# Mutational analysis of a minibinder against a PNKP phosphatase domain protein

A surface that mixes nonpolar side chains with charged groups poses a chemical problem: a binder must shield the former from water without stranding the latter. The site considered here, formed by helices, strands and loops of a polynucleotide kinase PNKP phosphatase domain-containing protein, was such a surface.

Target sequence: MTDTKTQLKTAIFDMDGTLVDVTSVRHLIFQKPRDYEGFYVGGAQCPPNKGVLAQAIDMHERGYEIIIVTGRDRKYEGLTRGWLARHFPHYTALFMREDGDRRPAHIVKEEILGALLMFGRDVVFAADDDPKIIEMWTRNGIDTMHVPGWKDR

Starting minibinder, 70 residues: MSEETKKKNLRKRYLEALEEMENVIGDLPKEEIEKMKEWIKNLDKEKIAEFLVKYYPKYVEKLKEKKKKQ

This is the structural model for those sequences.
């Protein structure tokens, strides 16, 4: 057991439906055929969710690491980092879905949590909108902001 | 605790994590190990986190294989 209490306090924020208000483009991934390129490209024009953004800013100002974990495919990394540069540039790391990784989002995010905890981070907060992911955060003892609305639309 | 002592402790924790991953995984590319050592030296938090997340699934997989062979 390490006696050091120099762990990095960390908050994890989801993007689409959490930091990013994707209302204007959400229909593109529920139509047939699904238009993921339109969703992610159009997402670059979507506004932040002001309440979630305020939370992220407050935690950053209090000295927390802010880690962004998104289901967006890595091929949209440039657009994603562009959005973050405009609206919330104060993140420590951005994790995106790797090409070919089709596992459910709550499995991928729990794996990321495991890695962070194993290697010295004190993950104390998460913001998300998907009930399965929120259940995962809560089961792991993480204080969680549940952002409503994504599933209802 | 001084800021320099905090940094030394953090580097030590990351180096221990890297050694553990190397030992369990067994075939980490040497180029990747050397990149990670440099990132730890510089406390490049984003690169360290990216490395750890990248190799954690294989680390868990190899741990499961060792338990299965016991």
């Amino acid at each position: 057991m390490t006696d050091t209490k120099t762990q990095l306090k960390t908050a994890i924020f989801d993007m689409d439906g959490t930091l990013v208000d994707v209302t204007s483009v959400r229909h593109l991934i529920f139509q047939k055929p699904r238009d993921y390129e339109g969703f992610y490209v159009g997402g670059a024009q979507c506004p932040p969710n002001k309440g979630v953004l305020a939370q992220a800013i407050d935690m950053h100002e209090r000295g927390y690491e802010i880690i962004i974990v998104t289901g967006r495919d890595r091929k949209y990394e440039g657009l994603t980092r562009g959005w973050l540069a405009r609206h919330f540039p104060h993140y420590t790391a951005l994790f995106m879905r790797e090409d070919g990784d089709r596992r459910p989002a709550h499995i991928v995010k729990e794996e990321i949590l495991g890695a962070l905890l194993m290697f010295g981070r004190d993950v104390v907060f998460a913001a998300d909108d998907d009930p399965k992911i929120i259940e995962m955060w809560t089961r792991n003892g993480i204080d969680t902001m549940h952002v409503p609305g994504w599933k209802d639309r | 605790m001084s800021e320099e002592t905090k940094k030394k402790n953090l580097r030590k924790r990351y180096l221990e994590a890297l050694e553990e991953m190397e030992n369990v995984i067994g075939d980490l590319p040497k180029e990747e190990i050397e990149k990670m050592k440099e990132w730890i030296k510089n406390l490049d938090k984003e690169k360290i986190a990216e490395f750890l997340v990248k190799y954690y699934p294989k680390y868990v997989e190899k741990l499961k294989e060792k338990k299965k062979k016991q």

All structures and effects were computed predictions, and none was confirmed by experiment. The starting binder could not be placed reliably on the target. Each step was compared with the parent sequence, meaning the best design up to that point, and only improvements were carried forward.

Step 1. K6->Q + L52->M altered binder helices 1 and 3, where the original residues had no assignable contacts. Compared with the starting sequence, the pair was predicted to enhance affinity and was kept. The binder now adopted a defined position, with M52 against target F119 and Q6 making no persistent contact. This location suggested a role for M52, but neither mutation was tested alone.

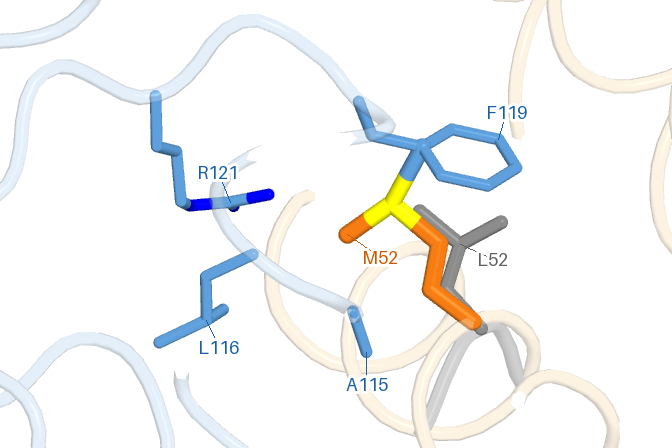
Binder L52->M near target A115, L116 and F119, with the old side chain gray, the new one orange and target residues blue. The close-ups each come from a single predicted structure, whose polar contacts are dashed; some don't hold up in repeat predictions, and the text doesn't count them.

Step 2. R13->E + V53->E + P57->D replaced an arginine that grazed target F119 and G120, a valine against target F95 and I112, and a proline against target E111. Introducing them greatly decreased predicted affinity, and the binding geometry became uncertain. Burying a carboxylate at position 53, or placing one beside target E111, could each have been responsible.

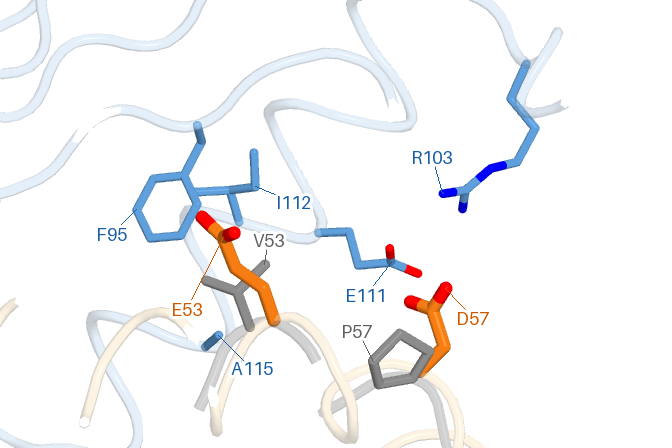
Binder V53->E + P57->D, laid onto the parent pose, near target F95, E111 and I112.

Step 3. In L18->M + A49->S, the leucine had only brushed target F119, while the alanine had rested on target F95. The variant was modelled as about equally effective and was not retained. M18 remained peripheral, S49 kept the alanine's contact and hydrogen-bonded to target R121, and binder R13 bonded to the target G120 backbone. The added hydrogen bonds may only have repaid the cost of displacing water.

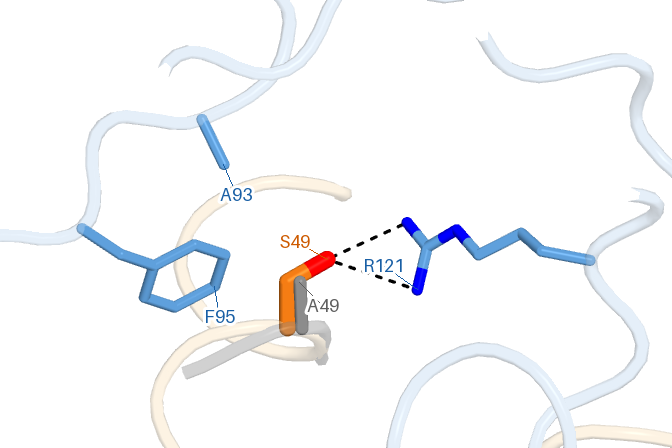
Binder A49->S beside target A93, F95 and R121.

Step 4. E46->D + P57->Y shortened a glutamate that formed a salt bridge with target R81 and touched target A93, and replaced the proline beside target E111. Relative to the parent sequence, the pair was predicted to reduce affinity. No reliable complex emerged. The bulky tyrosine may have fitted poorly, although this step could not separate its effect from that of the shorter acid.

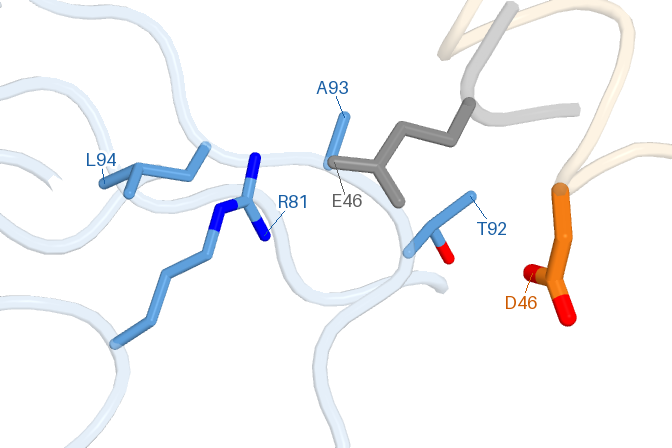
Binder E46->D with target R81, T92, A93 and L94.

Step 5. A49->L enlarged the alanine lying against target F95. This mutation increased predicted affinity and was carried forward. L49 leaned on target R121, binder Y14 gained packing and a hydrogen bond with that arginine, and binder E46 bonded to the target L94 backbone. Binder Y14 and M36 both left target F119. The larger nonpolar side chain probably filled space over the target strands and shifted the binder's seating.

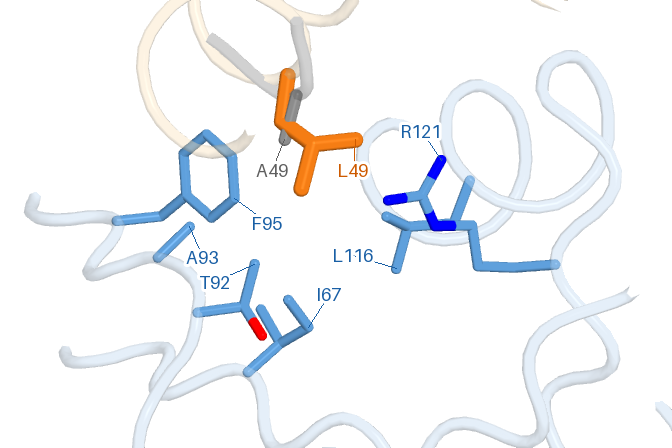
Binder A49->L among target A93, F95, L116 and R121.

Step 6. E46->M + E50->M + Y59->L removed the acid engaging target R81, A93 and L94, another at the edge of target R81 and F95, and a ring against target M118. The variant was computed to be a much weaker binder, with no dependable placement. Loss of the salt bridge or of the aromatic packing was a plausible cause.

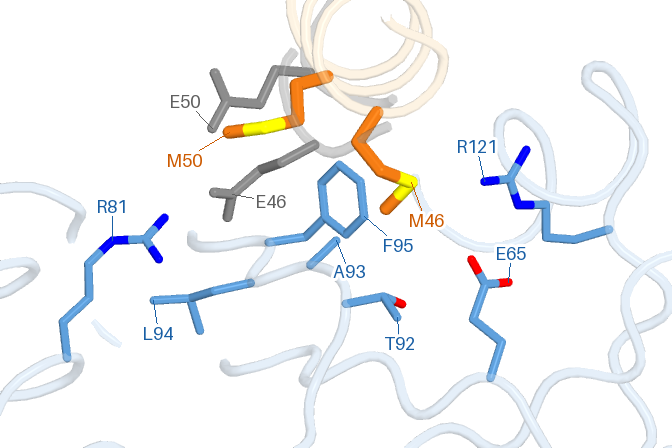
Binder E46->M + E50->M near target R81, A93, L94 and F95.

Step 7. L10->K + Y56->Q changed a leucine in marginal contact with target L8 and a tyrosine lying across target G114, A115 and M118. The pair was predicted to reduce affinity sharply, and the interface could no longer be defined. Glycine and alanine leave a shallow hollow on a helix, which glutamine probably covered less well than a ring, though the new lysine may also have contributed.

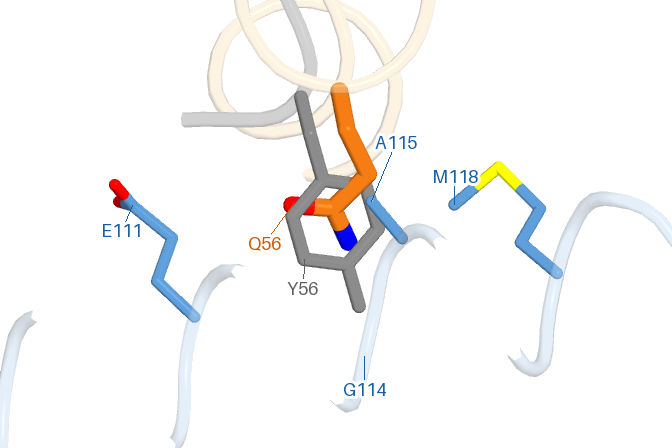
Binder Y56->Q opposite target E111, G114, A115 and M118.

Step 8. E50->Q neutralized the glutamate that skirted target R81 and F95. Introducing it increased modelled affinity, and it entered the parent sequence. Q50 hydrogen-bonded to the target L94 backbone and lay against target F95, while binder Y14 lost its packing with target R121. The amide probably suited this strand because it can donate hydrogen bonds and is cheaper to bury than a carboxylate.

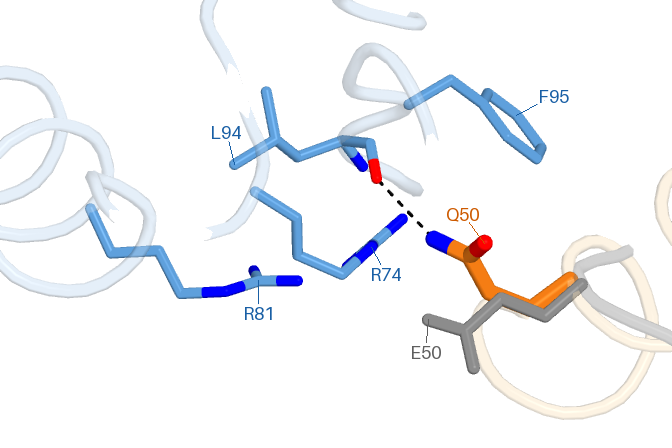
Binder E50->Q near target R74, R81, L94 and F95.

Step 9. E16->L + E46->D + M52->L changed a glutamate without a stable partner, the acid engaging target R81, A93 and L94, and the methionine on target F119. The variant was predicted to be a stronger binder and was adopted. L16 made no lasting contact, L52 still met target F119, and D46 kept the salt bridge and packing but lost the bond to target L94. Elsewhere, binder R13 bonded to the target G120 backbone and binder K45 paired with target E65. These indirect gains may have explained the result, which could not be assigned to one mutation.

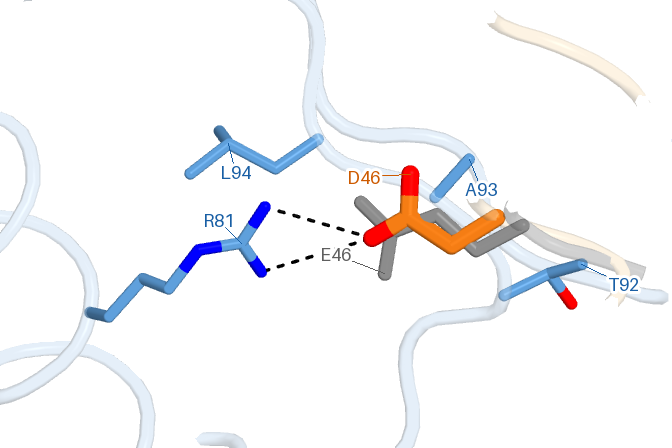
Binder E46->D alongside target R81, A93 and L94.

Step 10. R13->Y + L52->F + Y56->L replaced the arginine bonded to target G120, the leucine on target F119, and the tyrosine spanning target E111, G114, A115 and M118. Together they were predicted to reduce affinity severely, leaving the binder's position unresolved. All the new side chains were largely hydrophobic, suggesting that shape or hydrogen bonding mattered beyond nonpolar character.

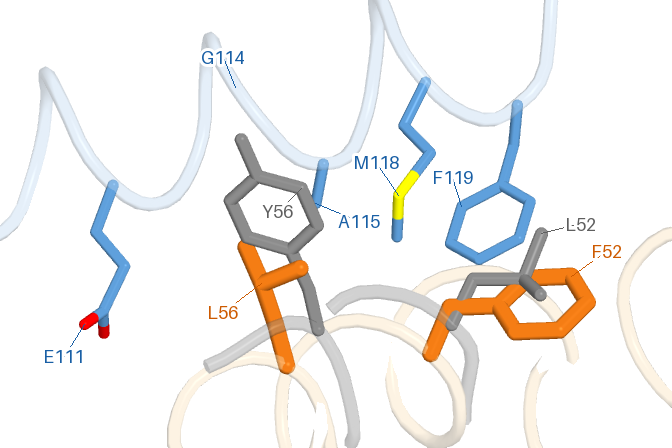
Binder L52->F + Y56->L facing target G114, A115, M118 and F119.

Step 11. N9->R + L52->K placed positive charges at a position with no regular target contact and at the leucine touching target F119. Introducing both greatly decreased predicted affinity, and no trustworthy arrangement remained. The lysine was the likelier cause, since it altered an existing nonpolar contact.

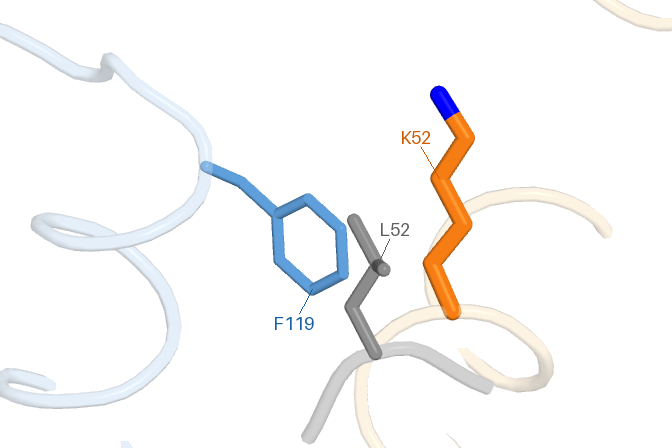
Binder L52->K beside target F119.

Step 12. L52->K alone replaced the same leucine on target F119. This variant was also modelled as a far weaker binder without a settled position. The lysine was therefore sufficient for a large loss, probably because its charge was costly to bury where leucine and methionine had both been accommodated.

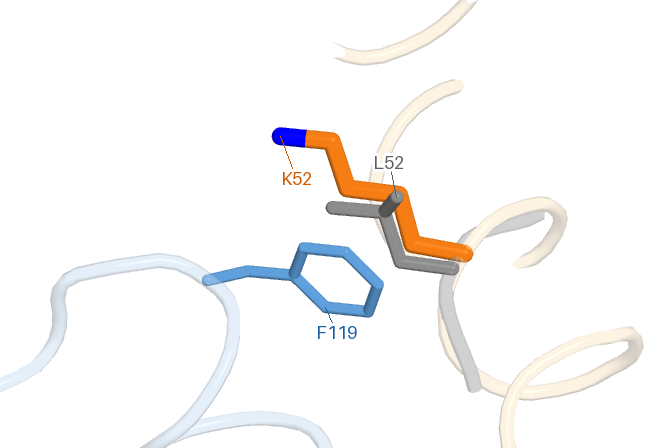
The single binder mutation L52->K with target F119.

Step 13. A17->M + L49->K + P57->A changed the alanine on target F119, the leucine against target F95 and R121, and the proline on target E111. Compared with the parent sequence, the set was predicted to reduce affinity greatly. New contacts could not be assigned. Repulsion between binder K49 and target R121 was a reasonable explanation, although the other mutations were not excluded.

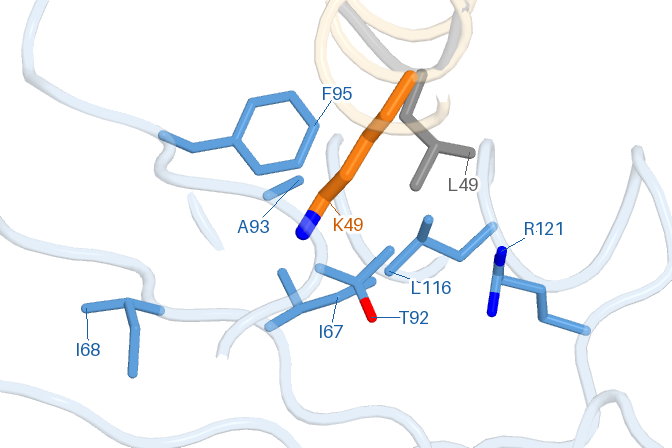
Binder L49->K, laid onto the parent pose, among target A93, F95 and R121.

Step 14. A17->G removed the methyl group that touched target F119. The mutation decreased computed affinity. G17 had no consistent partner, and binder R13 lost its bond to the target G120 backbone. Both the missing packing and the low helix propensity of glycine may have loosened this part of helix 1.

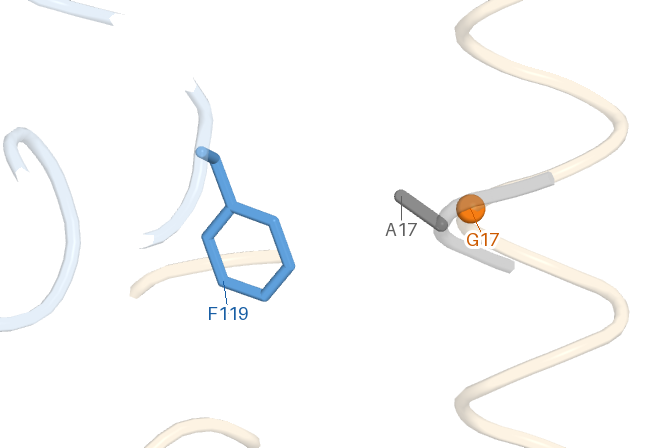
Binder A17->G next to target F119.

Step 15. A17->E + L49->V replaced that alanine on target F119 and the leucine against target F95 and R121. The variant was predicted to bind more strongly and became the parent sequence. E17 still touched target F119 and added a salt bridge to target R121, while V49 sat on target A93 and F95. Binder D46 gained a backbone-to-backbone hydrogen bond with target T92, and binder P57 left target E111. Binder R13 reached target L8 but also approached the like charge of target R121. The new ion pair and the valine's fit may both have helped.

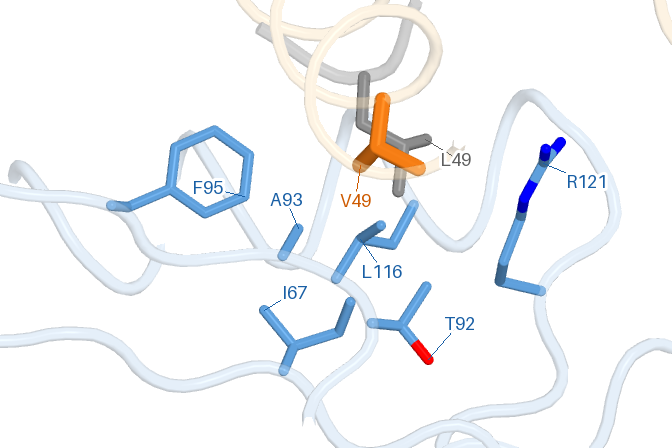
Binder L49->V surrounded by target A93, F95, L116 and R121.

Step 16. Y59->K exchanged the ring resting on target M118 and F119 for a flexible, charged chain. It was predicted to reduce affinity drastically, and the complex lost its defined geometry. The tyrosine had probably provided a broad cover for these nonpolar side chains that lysine could not supply.

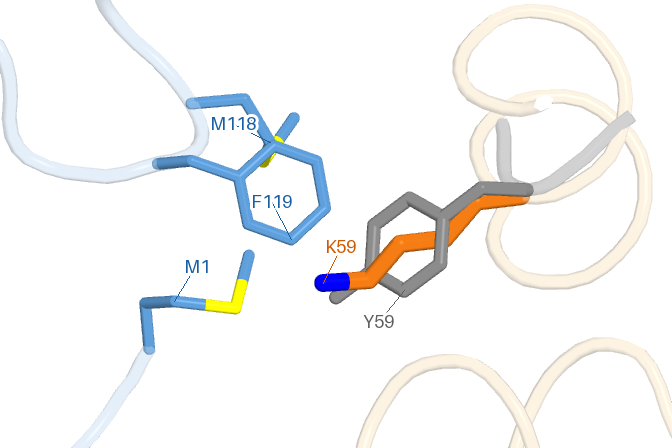
Binder Y59->K, laid onto the parent pose, near target M118 and F119.

Step 17. D46->E lengthened the acid that paired with target R81, touched target A93 and shared a backbone hydrogen bond with target T92. Introducing it left predicted affinity essentially unchanged, so aspartate stayed. E46 kept the salt bridge and packing, and bonded to the backbone of target L94 instead of T92. Either acid apparently served, which pointed to P57->Y as the likelier liability in step 4, albeit in a different background.

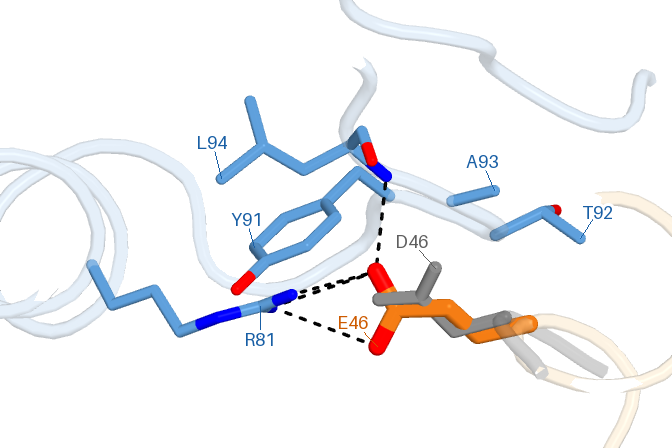
Binder D46->E with target R81, T92, A93 and L94.

The best design arose in step 15 and differed from the start by K6->Q + E16->L + A17->E + E46->D + A49->V + E50->Q. It was predicted to bind far better than the starting sequence, through a confidently modelled interface.

Final sequence: MSEETQKKNLRKRYLLELEEMENVIGDLPKEEIEKMKEWIKNLDKDKIVQFLVKYYPKYVEKLKEKKKKQ

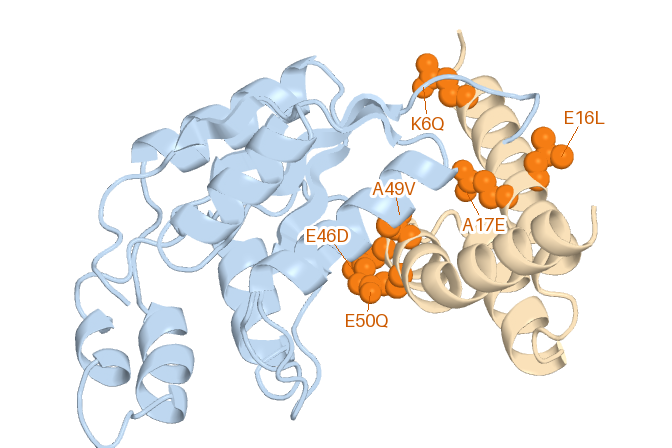
The final complex, with the target pale blue, the binder pale orange and side chains that differ from the start as orange spheres.

Overall, the predictions favored a nonpolar face on binder helix 3, with V49 and V53 over target F95, leucine or methionine at position 52 against target F119, and tyrosines at 56 and 59 along the target helix around M118. Polar partners bordered this face: either acid at binder position 46 for target R81, K45 for target E65, and glutamine in preference to glutamate at 50 for the target L94 backbone. From binder helix 1, E17 and M21 helped enclose target F119, E17 paired with target R121, L16 touched target T4, and R13 bonded to the backbones of target T6 and G120.

The predictions most clearly disfavored lysine at binder positions 52 and 59 and, less severely, glycine at 17. Charges at 49 or 53, removal of the acid at 46, and replacement of R13, Y56 or P57 also accompanied losses, but only in combination with other mutations. The favored design kept the center of the interface uncharged and placed complementary charges around its rim.